A minibinder for a transposon-transfer assisting protein

The surface our binder covers is mostly helical, with exposed hydrophobic side chains bordered by polar groups and loops. It belongs to a transposon-transfer assisting protein from Eubacteriaceae. All structures and outcomes here are computed predictions, untested by experiment.

Here is the target: MDLSTEEKQILNTLFKDIKGTTRNEMLCMLYAAKPANDGTVDSQAIIGSINGLILKIFHAEQPEMEAVFAQIPFQFED

And here is the starting binder, 71 residues long: SSVKEKKEMVRILLKKAEKFQKNLSPDAPEEIKNIAEIIIAAARESLSAKKDNEREYSLIIAMTEKFFRDV

A model of the two together, with the target as the first chain:
Amino acid sequence: MDLSTEEKQILNTLFKDIKGTTRNEMLCMLYAAKPANDGTVDSQAIIGSINGLILKIFHAEQPEMEAVFAQIPFQFED
Amino acid sequence: SSVKEKKEMVRILLKKAEKFQKNLSPDAPEEIKNIAEIIIAAARESLSAKKDNEREYSLIIAMTEKFFRDV
Repeated sequence: MDLSTEEKQILNTLFKDIKGTTRNEMLCMLYAAKPANDGTVDSQAIIGSINGLILKIFHAEQPEMEAVFAQIPFQFED
Repeated sequence: SSVKEKKEMVRILLKKAEKFQKNLSPDAPEEIKNIAEIIIAAARESLSAKKDNEREYSLIIAMTEKFFRDV
């Protein structure tokens, strides 16, 4: 699974402060994080990156998902 | 909402998503088909788990409600 710099940043921003996650939780959080399209280039770029991430993660095989999880800085302390 | 209330909401939303998917036009956008499939898979897995996961229920509810607002 090839992730762009922007896609990696989106994952890191969304998940840096949570204890672990599952594939399903990631998909749900990504969808919920989609901003409204306000017509700006910035909003459209973020929406496109989130849509691309959702598809990549939904179609990923288990080893690909394990590699993604290993790169996210989850919070492991209570 | 209690974990029991959230679980029941996930059950309700799963049935709604399954009905929505069944009634989708073959010409519906691929994104709509994919998101419906994701919601159904996530809800089924979450409801079938041995232990309740309240955070997962909340996330499924939020995703599903946003999806149906957008369609």

The binder meets the target mainly through its second and third helices. Each trial makes replacements in the best design so far, which we call the reference. Position numbers denote the binder, while labels such as Y31 denote the target.

Trial 1 replaces E to A at position 56 and L to Q at position 59, both in helix 3. The glutamate hydrogen-bonds to target T22 and lies against the like-charged E25; the leucine rests on E25, C28 and M29. The design ranks lower. Alanine only grazes E25 and glutamine keeps just M29, so lost packing and hydrogen bonding probably outweigh any relief from repulsion.

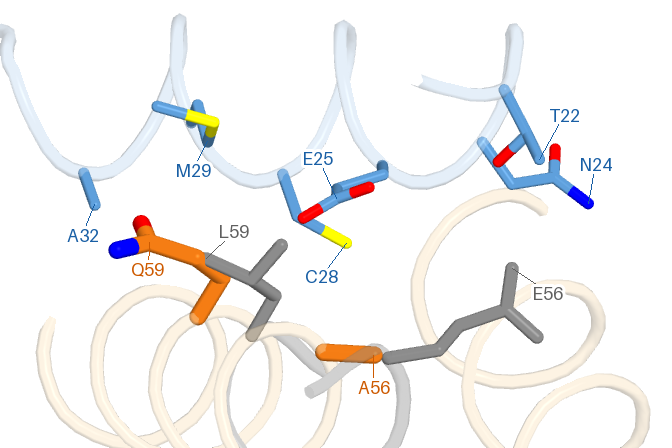
The replacements at positions 56 and 59 near T22, E25, C28 and M29, with old side chains gray, new ones orange and target residues blue. In every panel, a dashed line is a polar contact in that particular model; some don't hold up in repeat predictions, and the text doesn't count them.

Trial 2 combines E to L at position 31, I to V at position 60 and D to E at position 70. These residues respectively form a salt bridge with target K34, brush C28 and hydrogen-bond to Y31. The variant ranks far lower, with no reliable binding arrangement. Leucine cannot form a salt bridge, which may contribute.

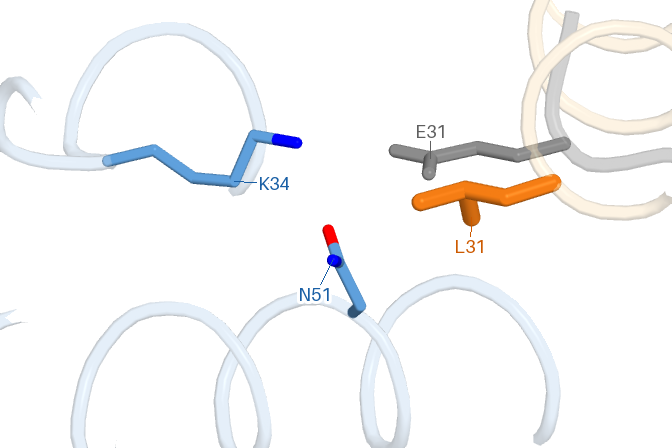
E to L at position 31, beside target K34 and N51.

Trial 3 takes R to D at position 55, E to R at position 56 and L to I at position 59. All three touch target E25, the arginine through a salt bridge. It ranks far lower and cannot be placed confidently. Aspartate may repel E25, and arginine at position 56 evidently does not rescue the combination.

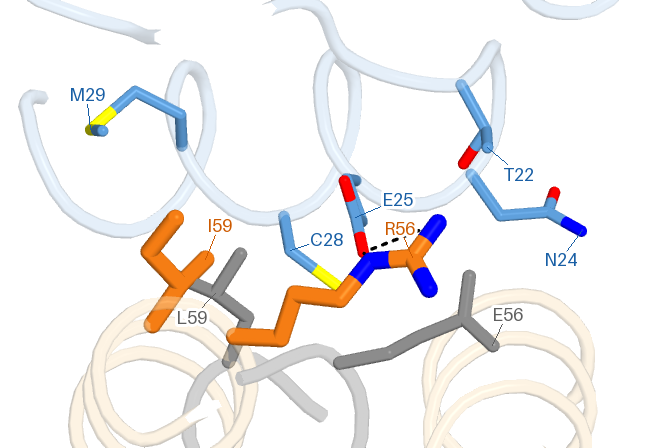
E to R at position 56 and L to I at position 59, near target T22, E25, C28 and M29.

In trial 4 we have E to R at position 37, which lies against target F58, and M to Q at position 63, which covers C28 and Y31. The ranking falls far lower, and the placement is uncertain. Glutamine may be too polar for the surface methionine covers.

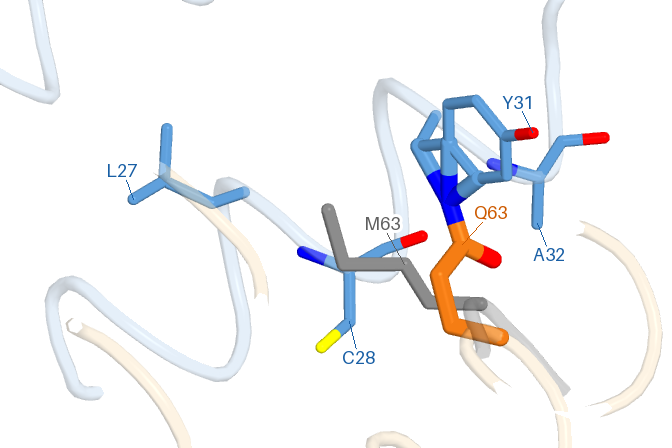
M to Q at position 63, by target C28 and Y31.

Trial 5 pairs K to R at position 66 with D to E at position 70. The lysine lies on target Y31 and A32 and hydrogen-bonds to the backbone of K34; the aspartate bonds to Y31. This design ranks higher, and both replacements enter the reference. Glutamate keeps the Y31 bond, while arginine stays on Y31 and bonds to the backbone of both A32 and K34. Its several hydrogen-bond donors plausibly suit the carbonyls at this helix end, though the two replacements share the credit.

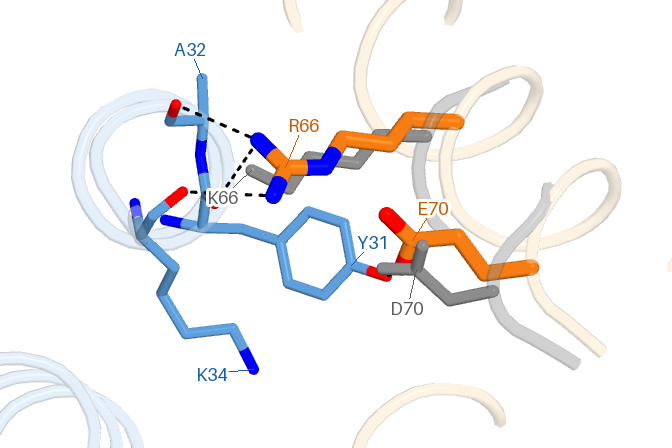
K to R at position 66 and D to E at position 70, with target Y31, A32 and K34.

Trial 6 brings A to Y at position 42 and E to Q at position 56. Both originals sit against target N24, and the glutamate also bonds to T22. The result ranks far lower, without a dependable complex. Tyrosine may not fit where alanine does.

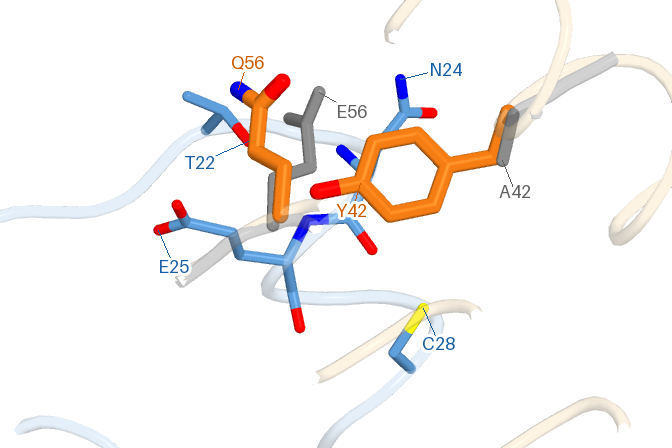
A to Y at position 42 and E to Q at position 56, laid onto the earlier design's pose near target T22, N24 and E25.

Trial 7 makes I to W at position 38, A to H at position 42 and R to F at position 66. The old residues contact target L27 and F58, N24, and the Y31 region, respectively. It ranks far lower, its placement unresolved. The rings may crowd the interface, and phenylalanine cannot supply arginine's hydrogen bonds.

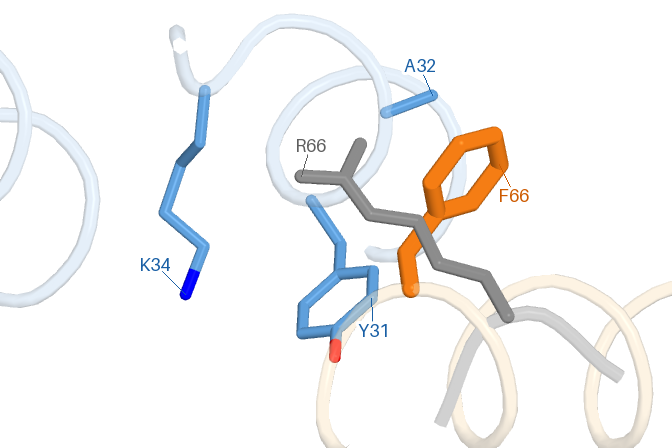
R to F at position 66, near target Y31, A32 and K34.

Trial 8 has E to V at position 56, R to Q at position 66 and E to N at position 70. The originals hydrogen-bond to target T22, the backbone of A32 and K34, and Y31. This one ranks far lower, and no clear arrangement emerges. Shortening all three side chains may put those partners out of reach.

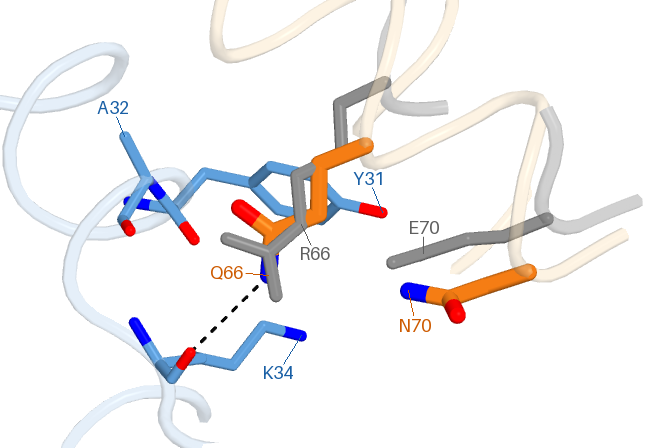
R to Q at position 66 and E to N at position 70, beside target Y31, A32 and K34.

Trial 9 makes I to T at position 35, E to S at position 45 and A to G at position 62. Isoleucine rests on target Y31, glutamate bonds to N24, and alanine has no lasting contact. The design ranks higher, and all three are carried forward. Threonine and serine preserve the old contacts, and N24 gains hydrogen bonds from the backbone at position 42 and the glutamate at position 56, although the phenylalanine at position 67 leaves Y31. Smaller side chains may let the binder settle around N24.

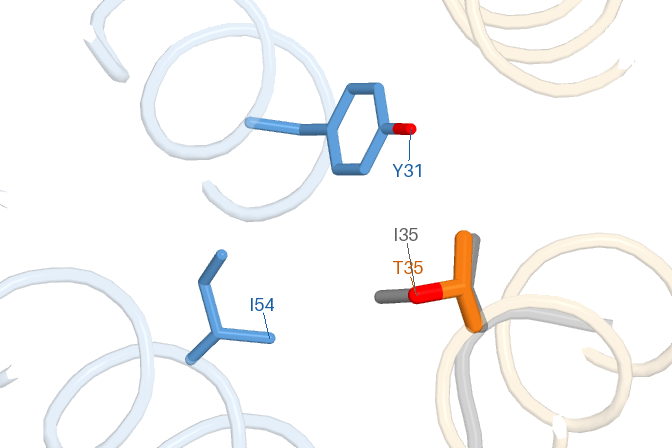
I to T at position 35, near target Y31 and I54.

Trial 10 tries T to I at position 35, on target Y31, and S to L at position 46, which just grazes N24. It ranks far lower. Both new residues touch what the old ones did, but N24 loses its bonds to positions 42 and 45, and E25 its bond to position 53. Added bulk may disturb this polar network.

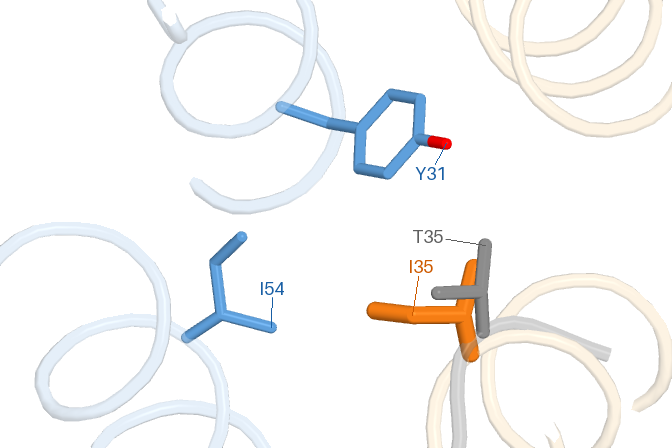
T to I at position 35, near target Y31 and I54.

Trial 11 combines E to N at position 56, M to I at position 63 and E to A at position 70. The first bonds to target T22 and N24, the second covers C28 and Y31, and the third now only brushes Y31. The variant ranks far lower and finds no convincing placement. The shorter side chains at positions 56 and 63 may miss their partners.

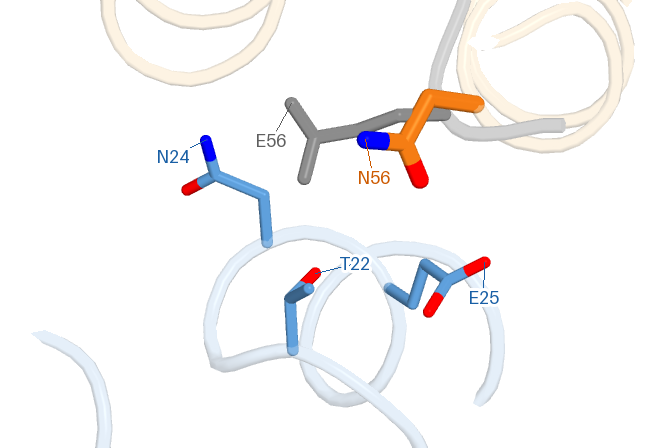
E to N at position 56, with target T22, N24 and E25.

Trial 12 makes R to N at position 55, the salt-bridge partner of target E25, and E to N at position 56, which bonds to T22 and N24. The outcome is a far lower rank and an uncertain complex. Asparagine stays polar but gives up length and charge, both of which may matter.

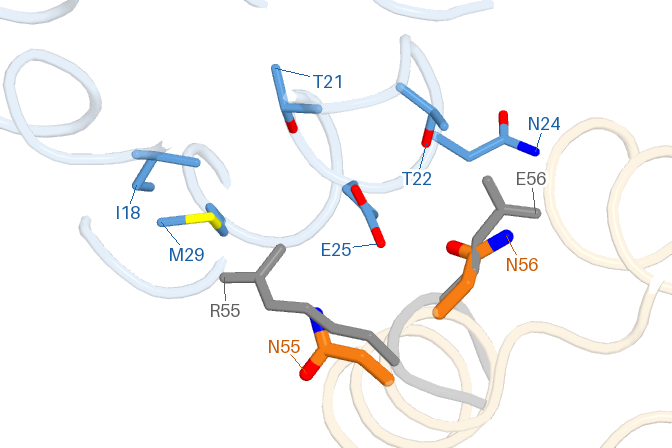
R to N at position 55 and E to N at position 56, around target T22, N24 and E25.

Trial 13 takes N to K at position 34, T to D at position 35 and E to L at position 56. The originals meet target L55, Y31 and the T22 to E25 stretch. It ranks far lower, with no trustworthy arrangement. New charges beside hydrophobic residues and lost hydrogen bonds are both plausible causes.

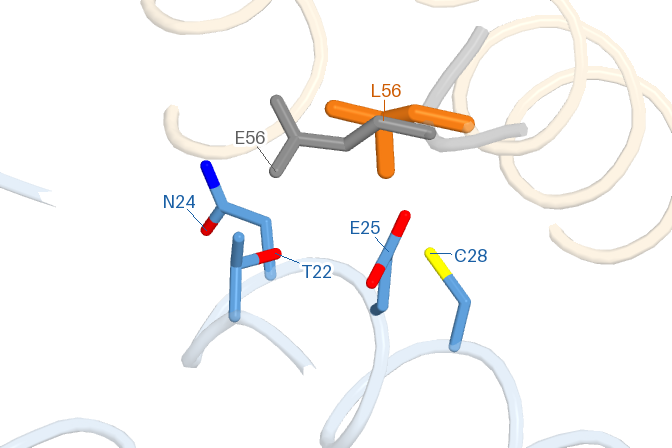
E to L at position 56, near target T22, N24 and E25.

Trial 14 introduces E to Y at position 31, L to R at position 59 and R to Y at position 66. The old residues pair with target K34, cover E25, C28 and M29, and bond to the backbone around A32. The design ranks far lower and its position is unclear. Probably it sacrifices too much polar pairing and hydrophobic packing at once.

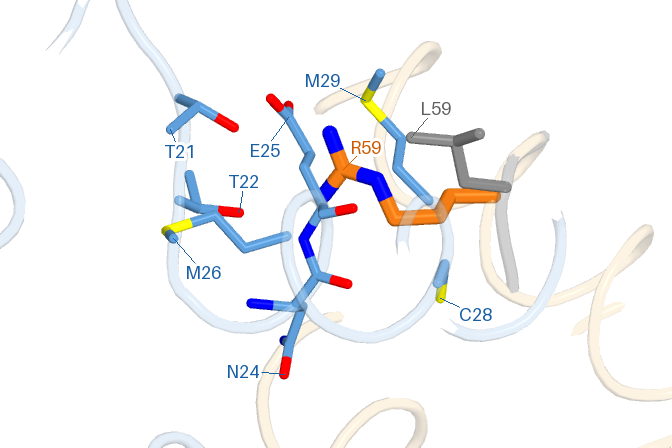
L to R at position 59, laid onto the earlier design's pose by target E25, C28 and M29.

Trial 15 makes S to E at position 45, which bonds to target N24, and E to D at position 70, which skims Y31. These starting residues rank lower than the reference. Aspartate makes no stable contact; glutamate still bonds to N24, but the bonds to N24 from positions 42 and 56 disappear. This supports the idea that serine leaves room for its neighbours.

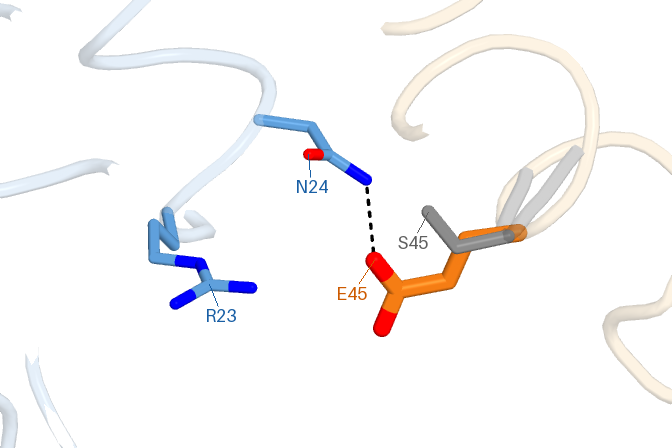
S to E at position 45, beside target R23 and N24.

Trial 16 combines K to E at position 22, I to V at position 60 and G to S at position 62. Only the isoleucine touches the target, lightly, at C28. The variant ranks far lower. Contacts hardly change and do not explain the drop.

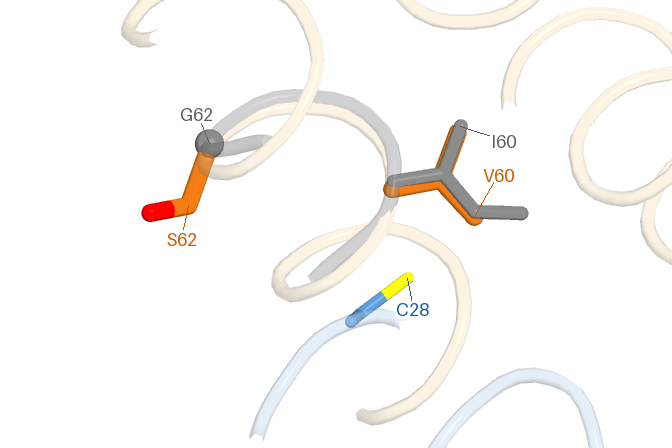
I to V at position 60 and G to S at position 62, with target C28.

Trial 17 pairs N to F at position 34, against target L55, with N to K at position 53, which bonds to E25. It ranks about the same, so the reference stays. Phenylalanine adds packing on N51, while lysine gives up the E25 bond and merely brushes T22. Gain and loss may cancel.

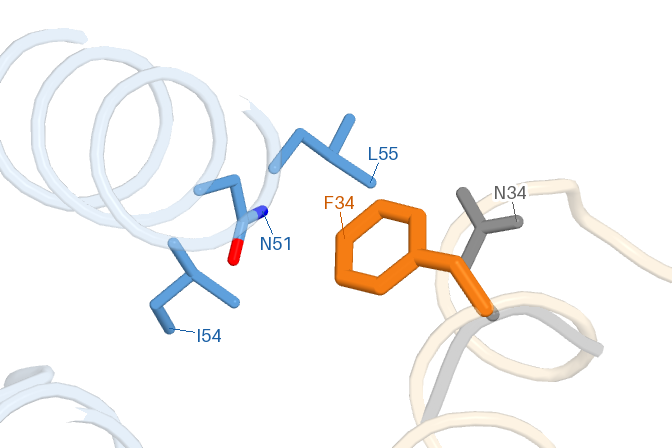
N to F at position 34, by target N51, I54 and L55.

Trial 18 makes T to V at position 35, on target Y31, and E to A at position 56, which bonds to T22 and N24. The design ranks far lower. Valine keeps the Y31 contact, but alanine loses both bonds, and the backbone bond from position 42 to N24 goes too. Damage to that network is the likelier cause.

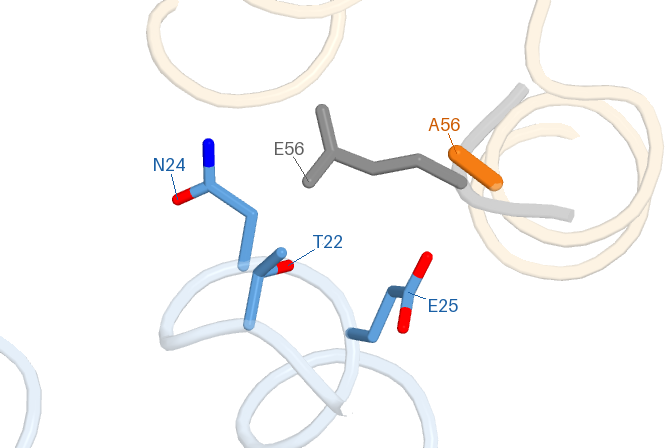
E to A at position 56, near target T22, N24 and E25.

The best design is the one from trial 9, which ranks far higher than the start and has a confidently predicted interface. It carries threonine at position 35, serine at 45, glycine at 62, arginine at 66 and glutamate at 70.

Its sequence is: SSVKEKKEMVRILLKKAEKFQKNLSPDAPEEIKNTAEIIIAAARSSLSAKKDNEREYSLIIGMTERFFREV

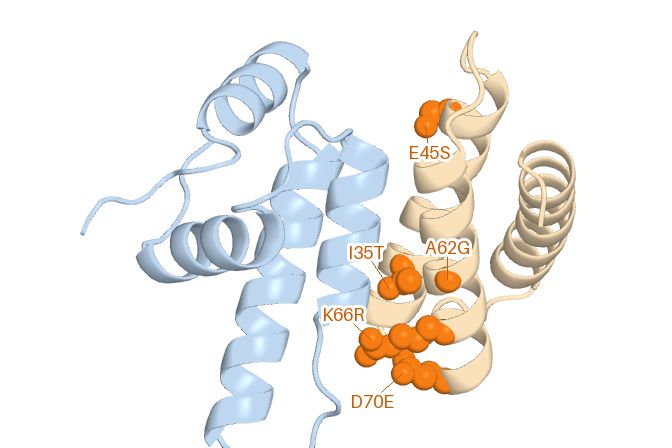
The final complex, target pale blue and binder pale orange, with side chains that differ from the start as orange spheres.

So what does this target want? Since replacements always come in groups, individual preferences remain inferences. The predictions favor a hydrophobic centre: isoleucine at position 38 on target L27 and F58, leucine at 59 on C28 and M29, and methionine at 63 on C28 and Y31, with threonine at 35 also meeting Y31.

On one side, they favor small residues at positions 42 and 45 against target N24, arginine at 55 paired with E25, and glutamate at 56 bonding to T22 and N24 despite the nearby like charge. On the other, they favor glutamate at position 31 for target K34 and arginine at 66 for the backbone from Y31 to K34. They argue against crowding N24, putting polar side chains at positions 59 and 63, and giving up the charged residues that anchor either side.